The target is a putative toxin-antitoxin system toxin component of the PIN family, from Bacteroides.

Target sequence: MRGARKKRVIVDTNCWISFLIGRKLSSLVSLLSDDRIDLVLCDELLEEIREVTQRPKFARYFPLEEVESLLSFLRLKGILFEPSQDIHICRDEEDDYLLALAVEAKAHYLVTGDKDLLVIKKITSCRIVDVKTFEEEMKI

Starting nanobody, numbered sequentially along the chain: DVQLVESGGGLVQPGGSLRLSCAASESISSDDVMAWYRQGPGEQRELVAVINNDDRTVYADSVKGRFTISRDNAKNMVYLLMSNLRPEDTAVYYCNRLARSPWGQGTQVTVSS

This is the structural model for those sequences.
Amino acid sequence: MRGARKKRVIVDTNCWISFLIGRKLSSLVSLLSDDRIDLVLCDELLEEIREVTQRPKFARYFPLEEVESLLSFLRLKGILFEPSQDIHICRDEEDDYLLALAVEAKAHYLVTGDKDLLVIKKITSCRIVDVKTFEEEMKI
Amino acid sequence: DVQLVESGGGLVQPGGSLRLSCAASESISSDDVMAWYRQGPGEQRELVAVINNDDRTVYADSVKGRFTISRDNAKNMVYLLMSNLRPEDTAVYYCNRLARSPWGQGTQVTVSS
Repeated sequence: MRGARKKRVIVDTNCWISFLIGRKLSSLVSLLSDDRIDLVLCDELLEEIREVTQRPKFARYFPLEEVESLLSFLRLKGILFEPSQDIHICRDEEDDYLLALAVEAKAHYLVTGDKDLLVIKKITSCRIVDVKTFEEEMKI
Repeated sequence: DVQLVESGGGLVQPGGSLRLSCAASESISSDDVMAWYRQGPGEQRELVAVINNDDRTVYADSVKGRFTISRDNAKNMVYLLMSNLRPEDTAVYYCNRLARSPWGQGTQVTVSS
């Protein structure tokens, strides 16, 4: 247990929202209590989670105070990348920030349900997988 | 729907210990991730510790190694054992389900020499 086996993991906004609606917070805590996992965050991701949960179709499920509590939990365990430099810029697509984050952080996993991301399968050494595949590979 | 009542706070000297308790009105079930938060004067409420139904725990770095969250499902209780307390641990402590409201009244912890 020398910490050399930690995996850097990005979880996209829709996966966070699915956990909240499905009330799978217990599984999330199990995942984040795992010392083999470093959760990778950036301000854009956290703001997207806040913004999406406050859209009219979701707002009745996500009181703002509860969303802020979740974001605090994420900041508690996450490694925040603050790309103040344009080292690796995304192309034009707004969702490309996750791909840029994966490259910048040298992430091992990008966990997503987005079919457009899943079809890529891998960027650099970062595997793009769904939650089920991620849990199976980490033996969670 | 679930009512939570915090207790066990008080005045303690630096280096001291306290055990906070949280009584839940319903069984602490597999649907609940339980958490302790704290709020210092003029500060935002911050997450301190969480525990899930498999007793997996996550702690804020500022309290790791000093605080222990636990639960007793038979008694519908959640606990926070606080050791080696410091003045910066002074706050109102709240128990809640993670990412859920409403909040209880909390219990005051004051660490002062």

All structures and binding effects here are model predictions, and experiments might show something different.

## Trial 1: V33L and R56K

With V33L and R56K in place, the binder was predicted to fall far short of its parent, the starting design. In the parent, V33 in CDR1 sat against target L25, S26 and V29, and R56 in CDR2 leaned on target S30. The variant could not be placed reliably on the target, so there were no new contacts to compare. Both substitutions look conservative, and neither could be blamed alone. Both were dropped.

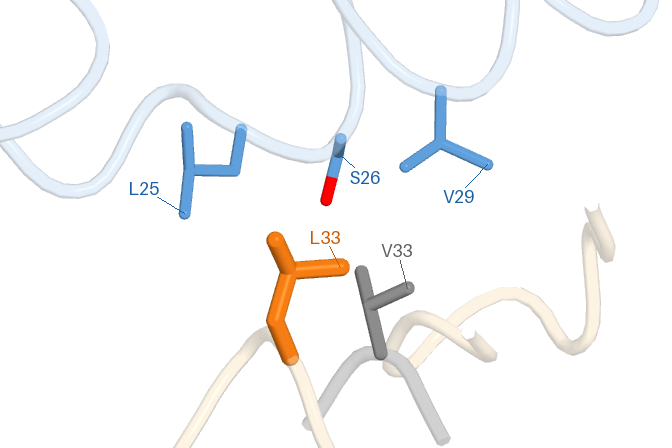
V33L beside target L25, S26 and V29, with the old side chain in gray, the new one in orange and the target's residues in blue. Here and below, any dashes link polar atoms that lie close in one sampled model; the description keeps to bonds found in a majority of the models.

## Trial 2: D32E, V50L and R56E

The predicted binding outlook for D32E, V50L and R56E was positive. In CDR2, E56 kept the packing against target S30 and added a hydrogen bond to it, while L50 covered target V29 and F73 as the valine had. In CDR1, position 32 went from no steady contact to brushing target R23.

Elsewhere, binder R45 and Y59 gained backbone hydrogen bonds to target S69 and K77, respectively, and binder A60 met target F73. Losses included the bond from binder Y37 to target S69. A carboxylate is a good acceptor for a serine hydroxyl, so E56 may have helped, but its share was not isolated. This variant became the parent.

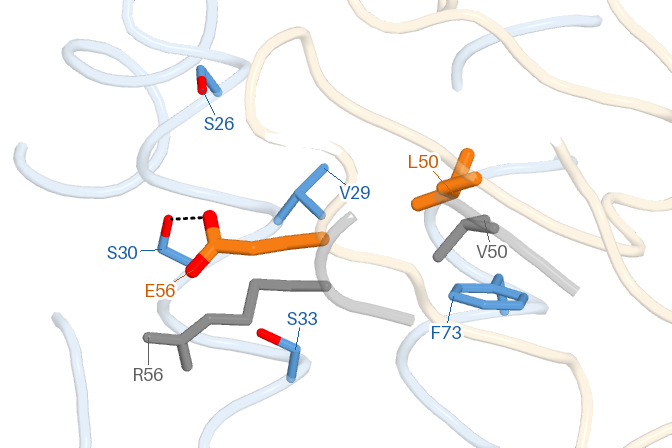
R56E and V50L with target S26, V29, S30, S33 and F73.

## Trial 3: E56N

E56N was neutral for predicted binding. The asparagine still hydrogen-bonded to target S30 but no longer packed against it, and binder N52 picked up a bond to the same serine. This suggested that a neutral polar side chain could serve here about as well as a charged one. The parent kept E56.

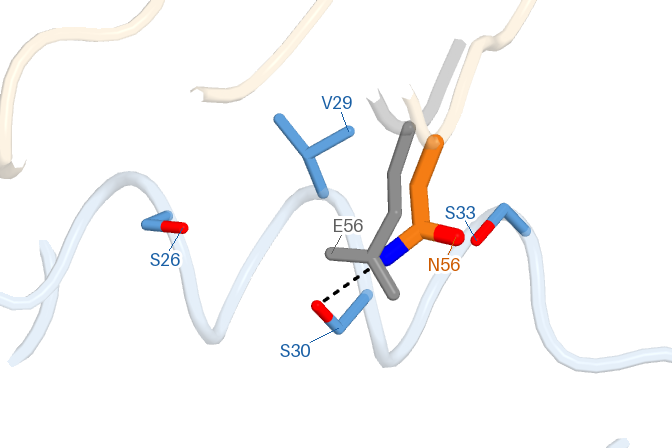
E56N with target S26, V29, S30 and S33.

## Trial 4: T57R

With T57R, computed binding came out about equal to the parent's. Threonine and arginine alike only grazed target V29 and S33, so this CDR2 position seemed to offer the new charge no partner. Binder A60 lost its contact with target F73 at no evident cost. T57 stayed.

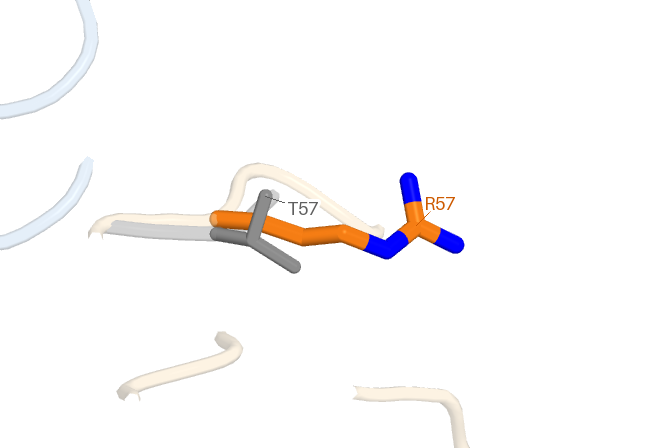
T57R, with no target residue close enough to be drawn.

## Trial 5: V33Y and S101K

Carrying V33Y and S101K, the binder was predicted to underperform the parent badly. V33 had rested on target L25 and V29, while S101 in CDR3 had only skimmed target P63. No dependable bound structure emerged. A tyrosine may have been too bulky for the valine's site, although the lysine could also have contributed. Neither was kept.

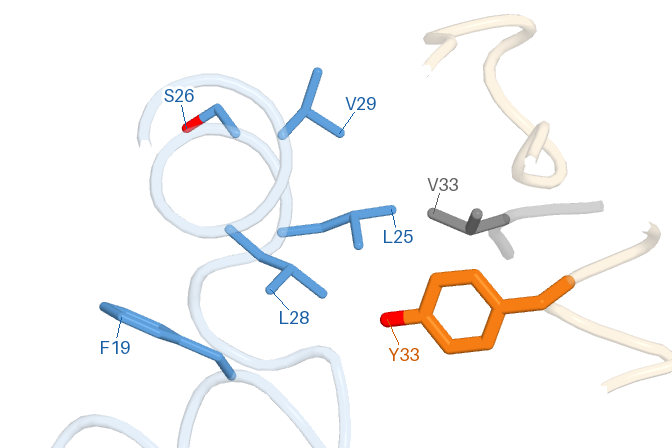
V33Y with target F19, L25, S26, L28 and V29.

## Trial 6: V33T

For V33T alone, the modelled binding outlook was strongly negative. Threonine has nearly the shape of valine but replaces a methyl group with a hydroxyl. That was enough to leave the binder without a trustworthy placement. A reasonable inference is that target L25 and V29 favor a nonpolar neighbor, since burying a hydroxyl without a partner is costly. The parent retained V33.

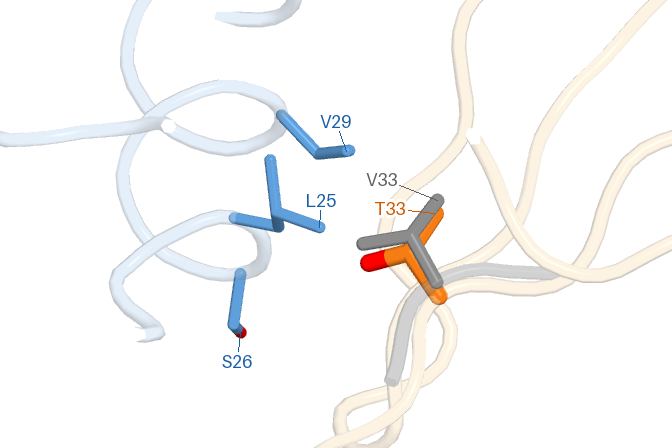
V33T laid onto the parent's pose, beside target L25, S26 and V29.

## Trial 7: L50F and Y59E

L50F with Y59E was unfavorable for predicted binding. F50 still touched target V29 and F73 and also reached L32. Further along CDR2, E59 lost the backbone hydrogen bond that Y59 had made to target K77, and hardly engaged that lysine despite the opposite charge. The larger ring may have displaced the loop, or the glutamate may have fitted poorly. The pair was discarded.

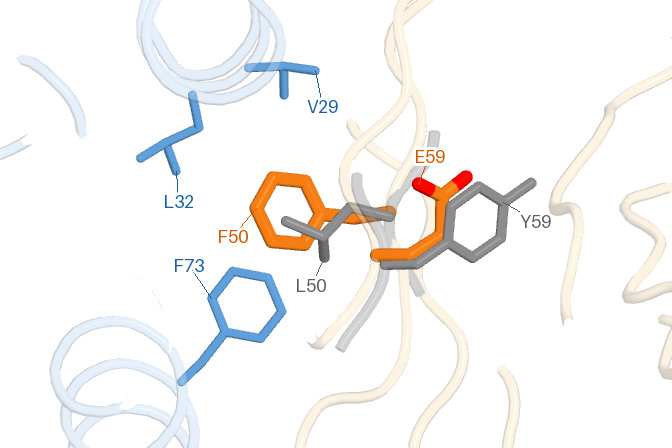
L50F and Y59E with target V29, L32 and F73.

## Trial 8: D31I, V33I and E56T

With D31I, V33I and E56T, predicted binding came out far weaker than the parent's. Binder D31 had lain against target R23, V33 against target L25 and V29, and E56 had bonded to target S30. The variant had no credible docked arrangement. Removing an acid beside an arginine, enlarging the valine and shortening the serine's partner were all possible causes. None was carried forward.

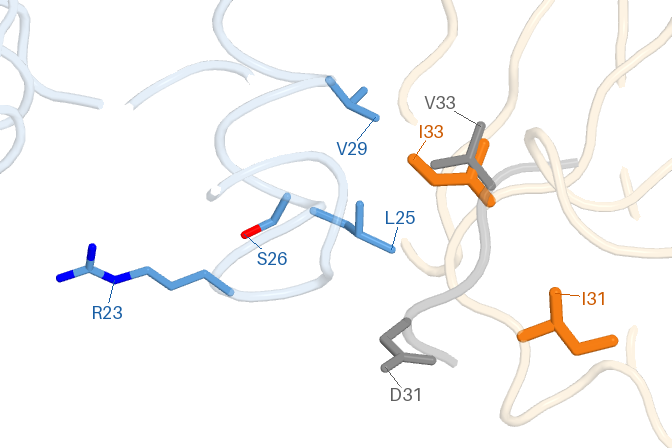
V33I and D31I with target R23, L25, S26 and V29.

## Trial 9: Y59M and L98T

With Y59M and L98T in place, the binder was expected to do much worse than the parent. Y59 had supplied the backbone bond to target K77, and L98 in CDR3 had lightly touched target L25. The new complex was too uncertain to read, and those modest old contacts did not explain so large a drop. The parent was unchanged.

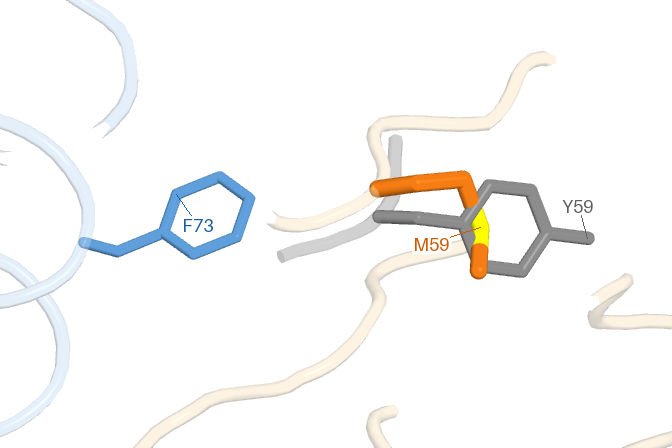
Y59M beside target F73.

## Trial 10: N52L and A99W

The computed outlook for N52L with A99W was strongly negative. N52 in CDR2 had hydrogen-bonded to both the backbone and side chain of target S26, which a leucine side chain cannot do. A99 in CDR3 had made only glancing contact with target Y61, P63 and E66. With no reliable structure for the variant, lost hydrogen bonds and an oversized tryptophan both remained plausible explanations. Both substitutions were dropped.

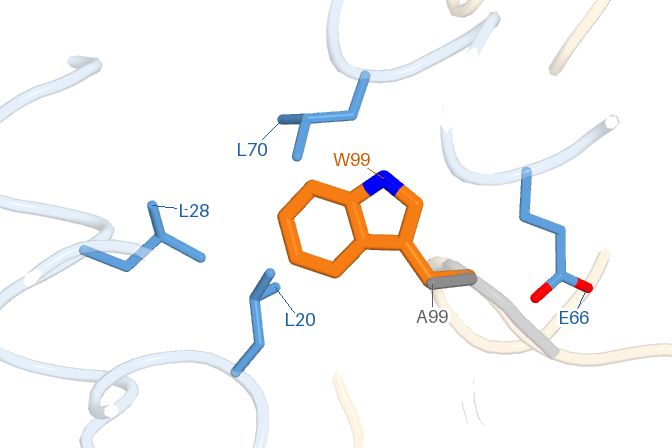
A99W with target L20, L28, E66 and L70.

## Trial 11: T57Y and Y59H

T57Y with Y59H was favorable for predicted binding. Y57 stayed at the fringe of target V29 and S33, like the threonine, and H59 preserved the backbone hydrogen bond to target K77. These essentially unchanged contacts did not account for the gain or show which substitution mattered. Both went into the new parent.

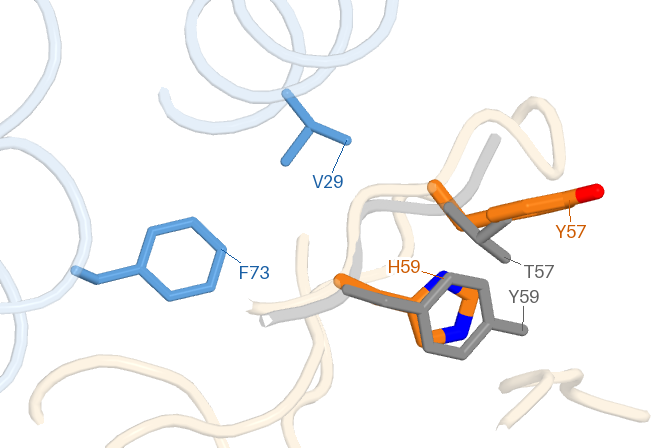
Y59H and T57Y with target V29 and F73.

## Trial 12: E32D

With E32D, modelled binding came out far weaker than the parent's. In this parent, binder E32 hydrogen-bonded to the backbone of target L25 and S26, whereas D32 held no steady contact. Aspartate carries the same charge but is one methylene shorter, so the problem was probably reach. E32 was retained.

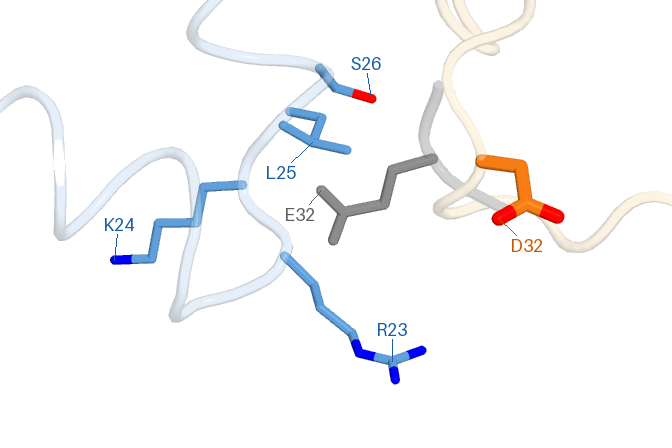
E32D with target R23, K24, L25 and S26.

## Trial 13: V33I

With V33I alone, the binder was predicted to underperform the parent. Isoleucine kept the contacts with target L25 and V29 and added L28, but binder N52 lost a hydrogen bond to target S26. The extra carbon may have nudged the target helix enough to disturb that neighboring bond, outweighing the added packing. V33 stayed.

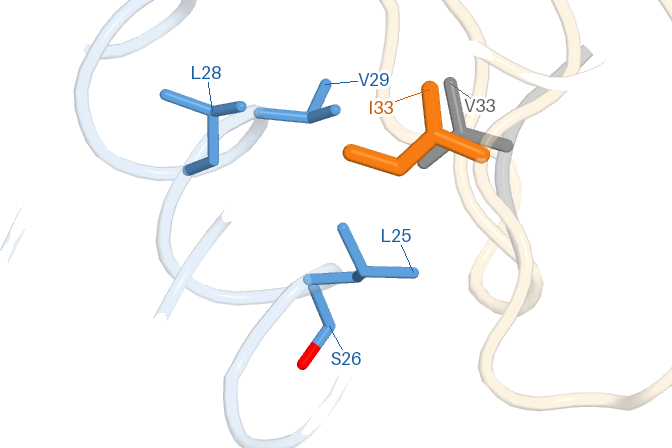
V33I with target L25, S26, L28 and V29.

## Trial 14: E56P, Y57N and V58T

The predicted outlook for E56P, Y57N and V58T was strongly negative. P56 lost the bond to target S30, and N57 made no steady contact. V58 had nestled among target L32, F73 and K77, whereas T58 met only L76. The whole binder shifted, with its V33, L47 and L50 leaving target L25, L70 and V29, respectively, for other contacts. Proline's rigid backbone and a hydroxyl on a largely nonpolar patch could each have unsettled CDR2. The set was discarded.

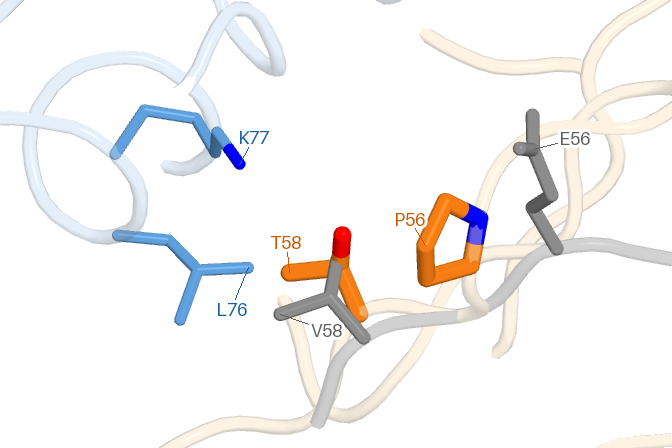
V58T and E56P near target L76 and K77, with the old binder laid onto the new pose.

## Trial 15: A99F

A99F was favorable for computed binding. In the parent, the alanine packed only against target F62. The phenylalanine reached target L20, F62, E66, V67 and L70 and made a backbone hydrogen bond to E66, while binder L47 gained a backbone bond to target S69.

The ring appeared to fill a mostly hydrophobic pocket that a methyl group had left open. The tryptophan in trial 10 may have been too large for it, or any benefit may have been masked by N52L. A99F joined the parent.

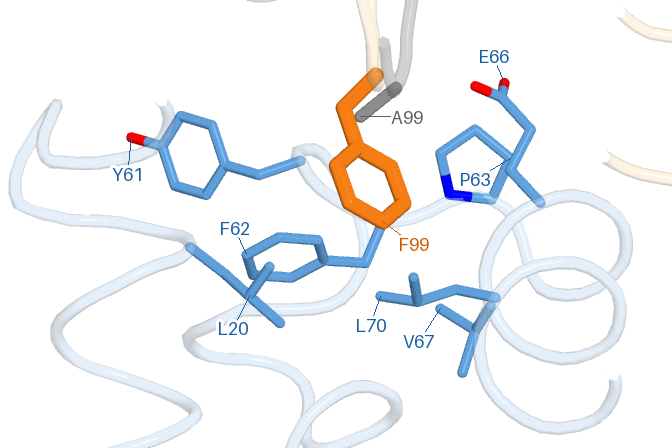
A99F with target L20, Y61, F62, P63, E66, V67 and L70.

## Trial 16: V33Y and Y57L

With V33Y and Y57L, predicted binding came out weaker than the parent's. Y33 hydrogen-bonded to the backbone of target F19 and L28 and lay against S27, L28 and V29, but gave up L25. Binder N52 lost its bonds and packing with target S26 and bonded to S27 instead. L57 stayed as peripheral as Y57. The rearrangement pointed toward bulk at position 33 as the cause, without isolating it. Neither substitution was kept.

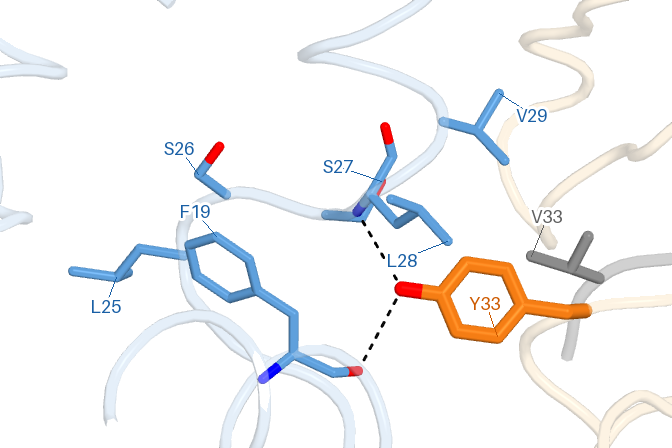
V33Y with target F19, L25, S26, S27, L28 and V29.

## Trial 17: Y57T and R100N

With Y57T and R100N in place, the binder was predicted to roughly match the parent. Position 57 remained marginal to target V29 and S33. R100N in CDR3 removed a positive charge near target R23 but supplied no steady contact. Binder R45 and V58 gained packing with target E65 and S33, respectively, while binder L47 lost its backbone bond to target S69. These effects may have been small or may have cancelled, and the parent was retained.

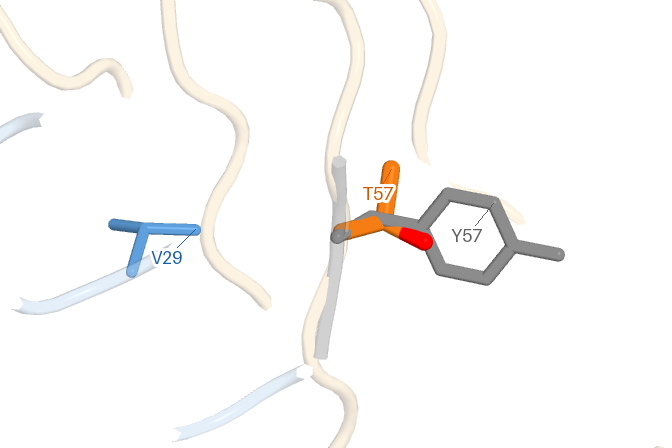
Y57T beside target V29.

## The final design and the target's preferences

The best design was the one from trial 15, carrying D32E, V50L, R56E, T57Y, Y59H and A99F. Its predicted binding was far better than the starting nanobody's, and its interface was modelled with confidence.

Final sequence: DVQLVESGGGLVQPGGSLRLSCAASESISSDEVMAWYRQGPGEQRELVALINNDDEYVHADSVKGRFTISRDNAKNMVYLLMSNLRPEDTAVYYCNRLFRSPWGQGTQVTVSS

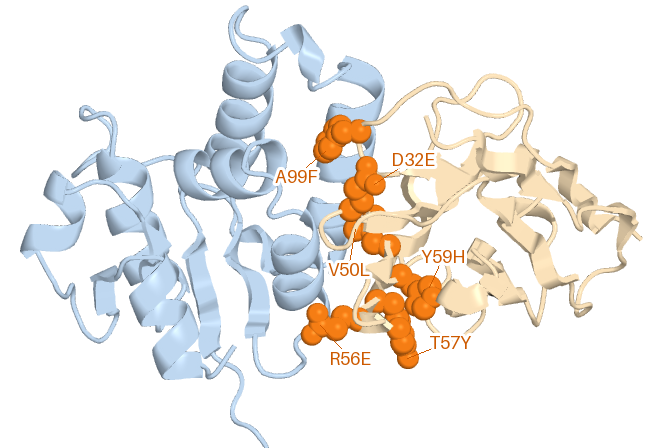
The final complex, with the target in pale blue, the binder in pale orange and side chains that differ from the start as orange spheres.

The predictions favor a binder that covers the target's helices with well-sized nonpolar side chains. The only gain traced to a single substitution came from phenylalanine at 99, among target L20, F62, V67 and L70. Valine suits position 33 against target L25 and V29, with binder L50 also on V29. Binder L47, V58 and A60 gather around target F73.

Around that packing, the favored designs keep polar side chains that can reach their partners: N52 for target S26, glutamate or asparagine at 56 for target S30, and glutamate rather than aspartate at 32, although the E32 bonds were not among the final model's contacts. Binder H59 makes a backbone bond to target K77. Framework R45 and D61 form salt bridges with target E65 and K77, respectively, but were never varied. Positions 57 and 100 appear more forgiving.

Above all, the predictions argue against making position 33 larger or more polar and against shortening E32. Less directly, since these came in combinations, they disfavor leucine at 52, proline at 56 and threonine at 58. Extra packing looks most promising where it fills open space and leaves the hydrogen bonds to target S26 and K77 intact.